Interviewer: How does a small helical binder hold on to a surface that mixes hydrophobic side chains, charges and exposed backbone? That is the problem at this site on YuaD, a putative metal-sulfur cluster biosynthesis protein from Bacillales.

The target sequence is: MWKRMTAKAEGLYIADTKSFVTKQMDKLDFDYGGIPGDLHFGLTKKAGAREPMFSRGTEIFNRRQISIVSIEECNEIALKMGVPRILPEWLGANVAVSGMPDLTSLKEGSRIIFPSGAALLCEGENDPCIQPGEVIQSYYPDQPKLASAFVRHALGIRGIVCIVERPGAVYTGDEIEVHSYQRKVKRKAERV

The starting minibinder, 81 residues long, is: SEEEEERQAQLLRSVLRVLRRSAKEREAGEDGEEAMTELFKQVMAFLKQNGMPGFDFDALRKLFADNPEIKRRFEKFVASQ

Designer: It has to cover the hydrophobic parts while leaving polar groups with partners or water. All structures and binding outcomes here are computed, not measured. The binder's first helix lies against target residues I71, N75, E76, L79, P101 and D102, and its second meets the stretch from A78 to P84.

Interviewer: Take R21→Y + N50→F. In the first helix, R21 forms salt bridges with target E76 and D102, near K80. In the second, N50 rests on target P84 and hydrogen-bonds to its backbone. Do the changes cost us any binding?

Designer: Yes, predicted binding falls sharply, and the mutant has no reliable placement on the target. Trading polar partners for aromatic rings may be the cause, but either change could be responsible.

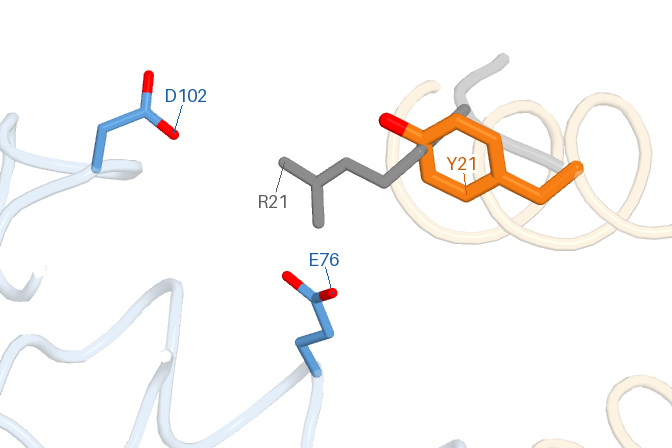
R21→Y is overlaid on the earlier pose near target E76 and D102, with the old side chain gray, the new one orange and target residues blue. These views use one predicted model apiece and draw its polar contacts as dashes; the text follows the consensus of the predictions, so the two can differ.

Interviewer: In the first helix, Q10 touches target I71 and L11 touches target N75. Does Q10→S + L11→E enhance binding?

Designer: No, it greatly reduces predicted binding, and no convincing complex emerges. Serine may be too short to reach I71, while glutamate puts a charge where leucine offers a nonpolar surface.

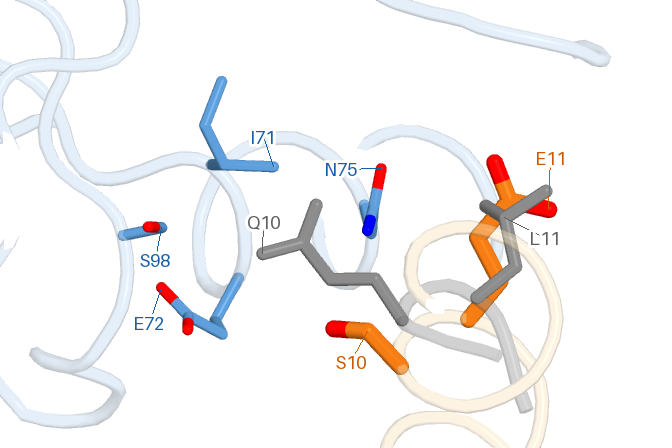
Q10→S + L11→E is overlaid on the earlier pose near target I71, E72, N75 and S98.

Interviewer: Is the binder improved by Q10→A + L11→R, at those same contacts with target I71 and N75?

Designer: It appears not; modelled binding is far worse and the placement uncertain. Both pairs shorten residue 10 and put a charge at 11, so either feature could explain it.

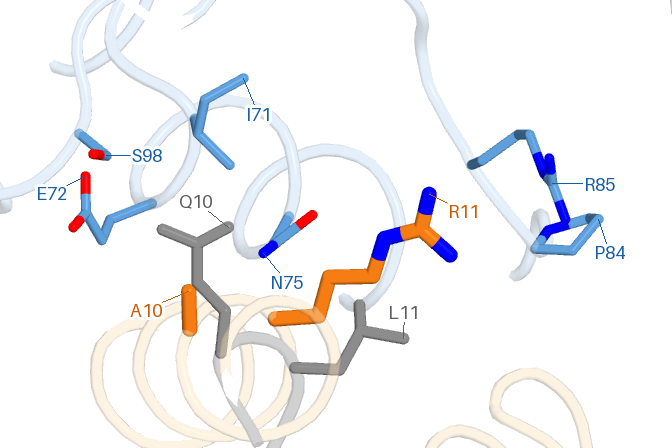
Q10→A + L11→R is overlaid on the earlier pose near target I71, N75, P84 and R85.

Interviewer: Also in the first helix, R7 sits near the target's similarly charged R85, and V15 grazes target L79. Tell me if R7→P + V15→P compromises binding.

Designer: Yes, severely, in the prediction, which leaves the contacts unresolved. Proline lacks the backbone hydrogen that helical bonding needs, so damage to the helix probably outweighs any relief from repulsion.

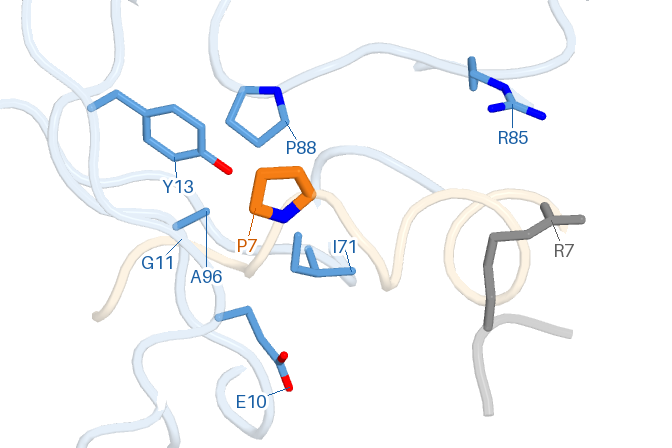
R7→P is overlaid on the earlier pose near target E10, I71 and R85.

Interviewer: F46, in the second helix, nestles against target A78, L79 and P84. Does F46→W cost us anything?

Designer: Yes, much of the predicted binding is lost, along with any clear docking position. Tryptophan is still aromatic, but its larger ring system may not fit this hydrophobic patch.

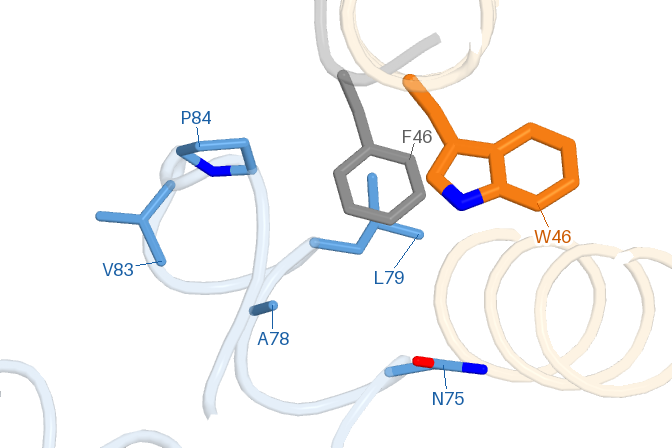
F46→W is overlaid on the earlier pose near target A78, L79 and P84.

Interviewer: Q10 leans on target I71, while V15 only just reaches target L79. Does Q10→H + V15→L enhance binding?

Designer: No, computed binding is much weaker, with no dependable contacts to inspect. Leucine might crowd the interface, or histidine might fit poorly against I71; the pair cannot tell us which.

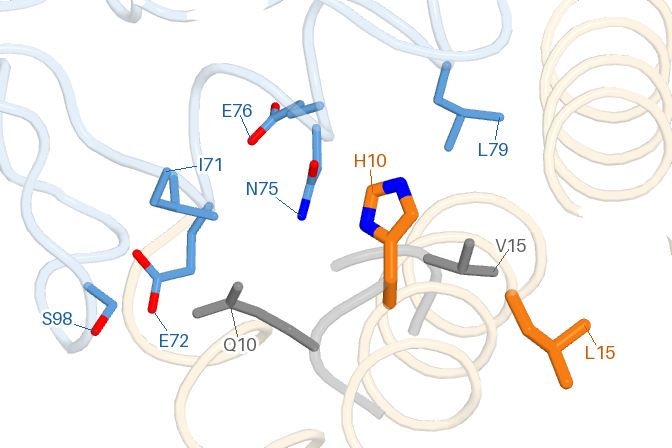
Q10→H + V15→L is overlaid on the earlier pose near target I71, N75 and L79.

Interviewer: In the second helix, Q42 hydrogen-bonds to the target backbone at L79 and K80, as N50 does at P84. Is the binder improved by Q42→L + N50→Y?

Designer: It appears not; predicted binding worsens greatly and the complex is poorly defined. Leucine's side chain cannot hydrogen-bond, and tyrosine holds its donor much farther out than asparagine, so both attachments may be lost.

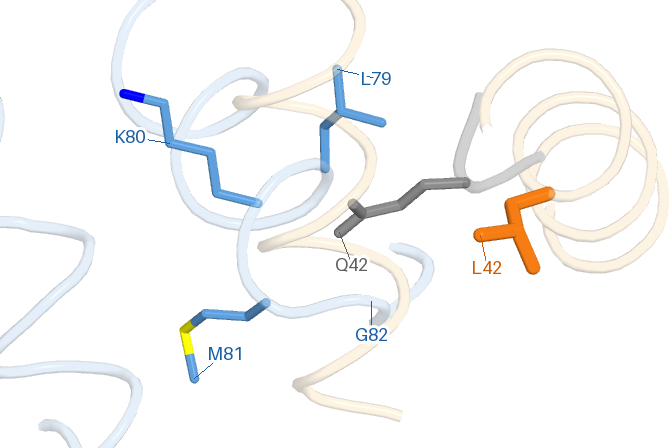
Q42→L is overlaid on the earlier pose near target L79, K80, M81 and G82.

Interviewer: Tell me if R7→K + F46→M compromises binding, given R7 near target R85 and F46 against target A78, L79 and P84.

Designer: Yes, modelled binding is badly compromised, with no trustworthy arrangement. Lysine keeps the positive charge, so I suspect the loss of the flat, rigid ring, although that change is not isolated.

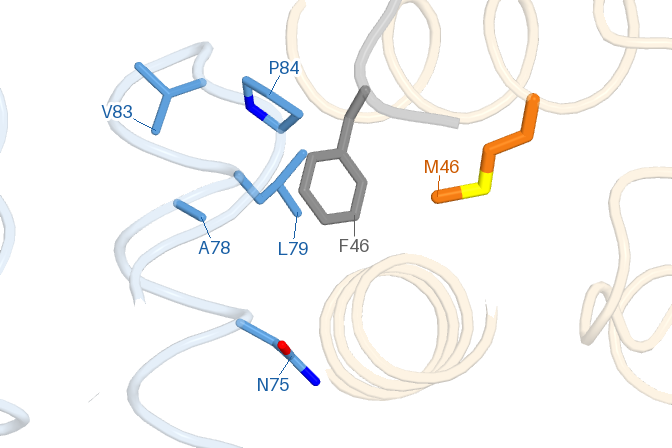
F46→M is overlaid on the earlier pose near target A78, L79 and P84.

Interviewer: Does N50→Y alone cost us anything, where asparagine touches target P84 and bonds to its backbone?

Designer: Yes, the predicted loss is large even with Q42 retained. The placement is again unclear. Every mutant with an aromatic residue at 50 fares badly, suggesting that a small amide suits this piece of backbone.

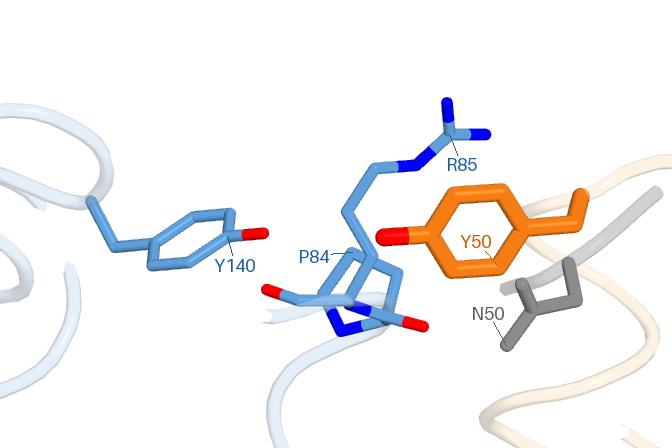
N50→Y is overlaid on the earlier pose near target P84, R85 and Y140.

Interviewer: Back to L11, lying against target N75. Does L11→K enhance binding?

Designer: No, expected binding drops steeply, and the binder finds no definite position. Along with the glutamate and arginine mutants, this suggests that charge is unwelcome here, even though the target neighbour is polar.

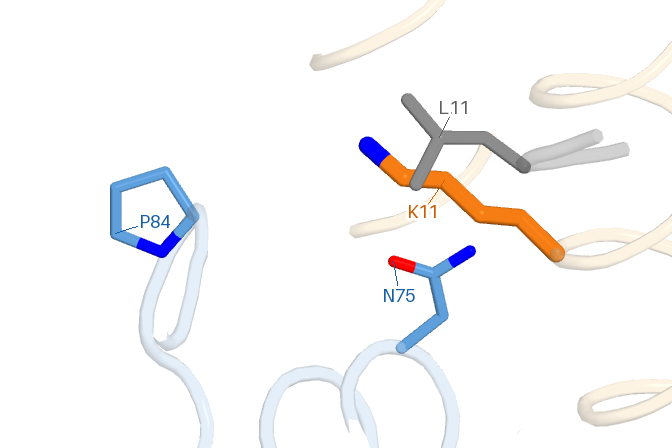
L11→K is overlaid on the earlier pose near target N75 and P84.

Interviewer: Is the binder improved by L11→V, at that same contact with target N75?

Designer: It appears not; predicted binding worsens, though less than with lysine. Valine only brushes N75. It stays nonpolar but is shorter and less favorable in a helix, so leucine's reach and shape probably matter too.

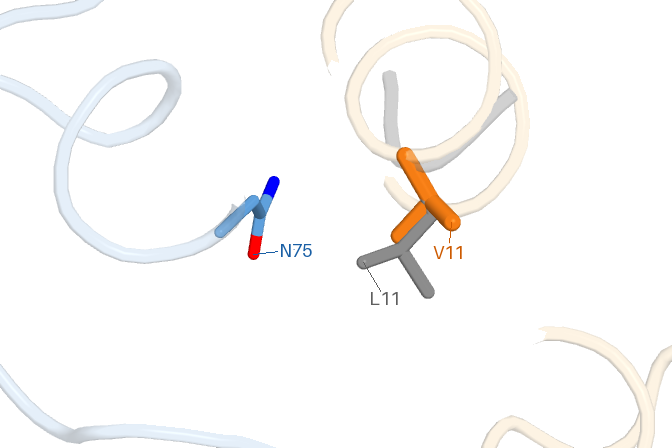
L11→V is shown beside target N75.

Interviewer: In the second helix, V43 sits against target L79 and Q49 against target P84. Tell me if V43→A + Q49→R compromises binding.

Designer: Yes, computed binding suffers heavily. R49 keeps the P84 contact and hydrogen-bonds to the backbone of target G82, and binder R7 and R21 no longer sit near like charges. But A43 hardly reaches L79, and binder F46 loses P84. The lost hydrophobic contact seems to outweigh those gains.

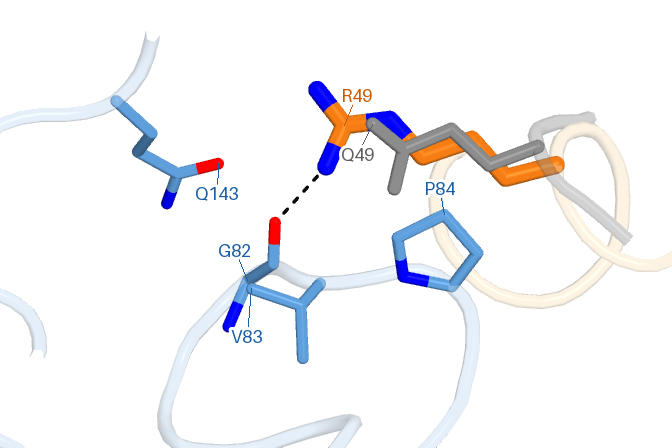
Q49→R is shown with target G82, V83, P84 and Q143.

Interviewer: V15 makes only glancing contact with target L79. Does V15→W cost us any binding?

Designer: Yes, a great deal in the prediction, and no credible complex forms. As with the mutant carrying leucine here, crowding is plausible: a light contact need not mean there is room to fill.

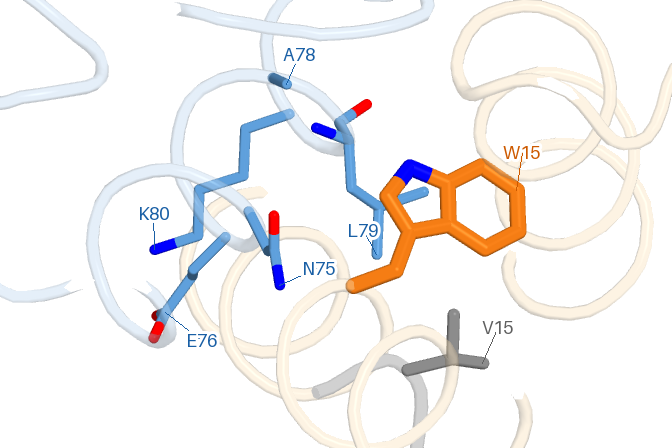
V15→W is overlaid on the earlier pose near target N75, E76 and L79.

Interviewer: S22 in the first helix and R26 in the following loop have no lasting contact with the target. Does S22→A + R26→H enhance binding?

Designer: Yes, it enhances predicted binding, and both changes carry forward in the best design so far. Neither new residue makes a consistent target contact, so direct contacts don't explain the gain. Binder R7 is no longer close to target R85, and alanine may steady the helix, but neither change can be credited alone.

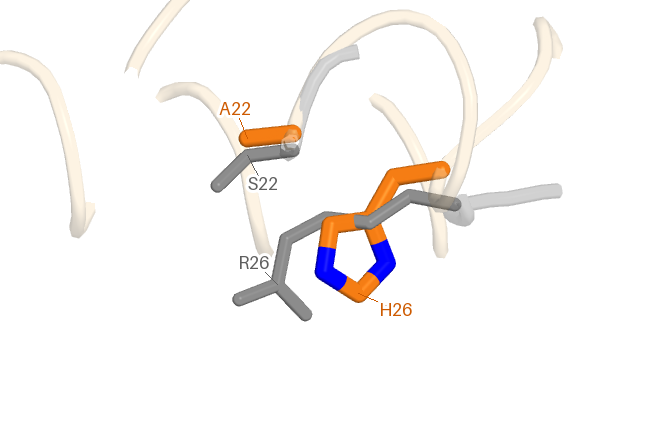
S22→A + R26→H is shown with no target residue close enough to draw.

Interviewer: Is that design improved by V43→Y + F46→G? Both original residues touch target L79, and F46 also meets A78 and P84.

Designer: It appears not; modelled binding is far below the best design so far, with no settled placement. Glycine removes the ring and can loosen the helix, and a ring at 43 is apparently no substitute.

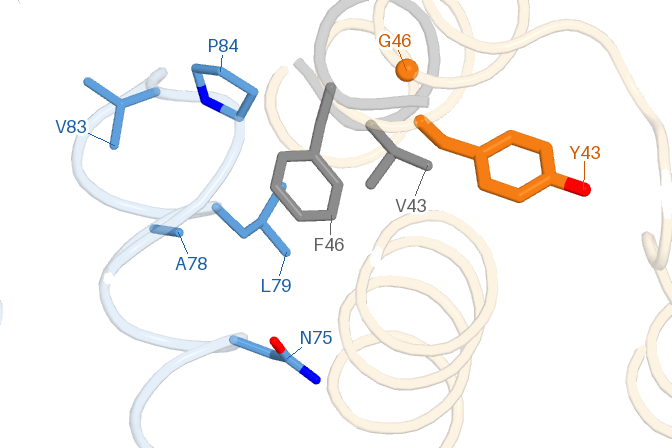
V43→Y + F46→G is overlaid on the earlier pose near target A78, L79 and P84.

Interviewer: Q42 hydrogen-bonds to the backbone of target L79 and K80. Tell me if Q42→E compromises binding.

Designer: Yes, predicted binding is far weaker than in the best design so far. E42 loses those bonds and merely skims L79, although binder Q10 gains a hydrogen bond to target E10. Charged glutamate has nearly glutamine's shape but cannot donate to backbone carbonyls, which probably explains the loss.

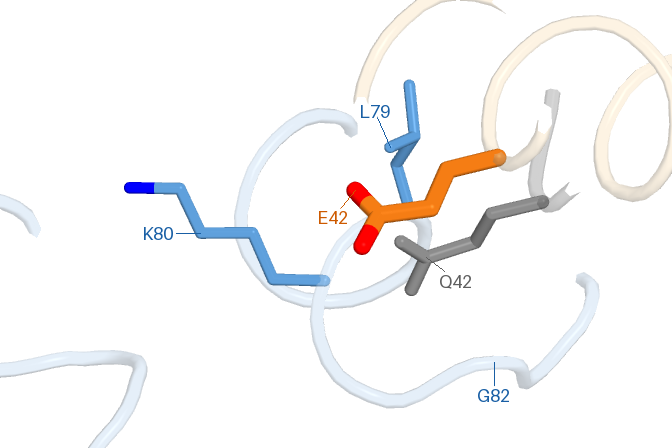
Q42→E is shown with target L79, K80 and G82.

Interviewer: In the best design so far, Q49 touches target P84 and also hydrogen-bonds to the backbone of G82. Does Q49→M cost us anything?

Designer: No, it gains predicted binding, and the change is kept. Methionine gives up the hydrogen bond but lies along target G82, V83 and P84. Its flexible, nonpolar chain probably covers this loop better and is easier to take out of water.

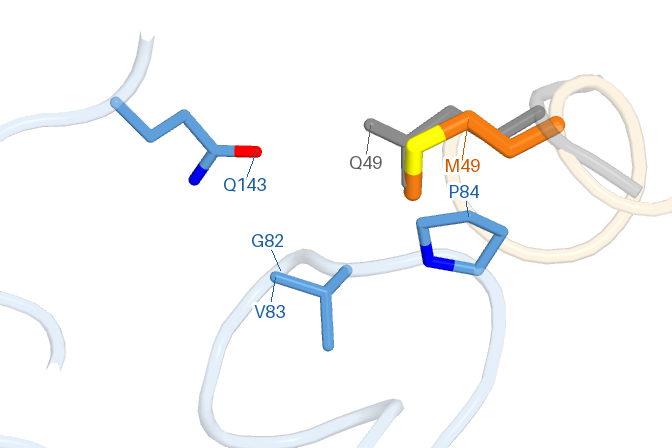
Q49→M is shown with target G82, V83, P84 and Q143.

Interviewer: Which design is best overall?

Designer: The one carrying S22→A + R26→H + Q49→M. Its predicted binding is far better than the starting design's, and its interface is modelled with confidence.

Its sequence is: SEEEEERQAQLLRSVLRVLRRAAKEHEAGEDGEEAMTELFKQVMAFLKMNGMPGFDFDALRKLFADNPEIKRRFEKFVASQ

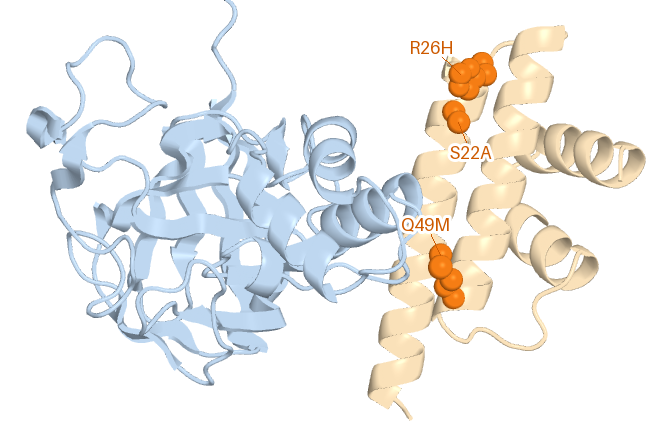
The final complex shows the target in pale blue and the binder in pale orange, with side chains that differ from the start as orange spheres.

Interviewer: So what does this target want from a binder?

Designer: The predictions favor closely fitted nonpolar side chains: V43 and F46 against target L79, F46 also reaching A78 and P84, and M49 along the target loop from G82 to P84. They favor leucine at binder position 11 against target N75, and a compact valine at 15.

Among polar residues, they favor a small amide at binder position 50 for the backbone of target P84. They also prefer glutamine to glutamate at 42, although its backbone bonds are not among the final design's main contacts. Binder S14 hydrogen-bonds to target N75, V18 touches target E76 and L79, and R17 and R21 pair with target D102 and E76 respectively, but no mutant isolates their contributions.

The predictions argue against charge at 11, extra bulk at 15, 46 or 50, and, from paired changes only, prolines in the first helix or smaller residues at 43 and 46. They also favor looking beyond the contact surface, as the pair at 22 and 26 suggests.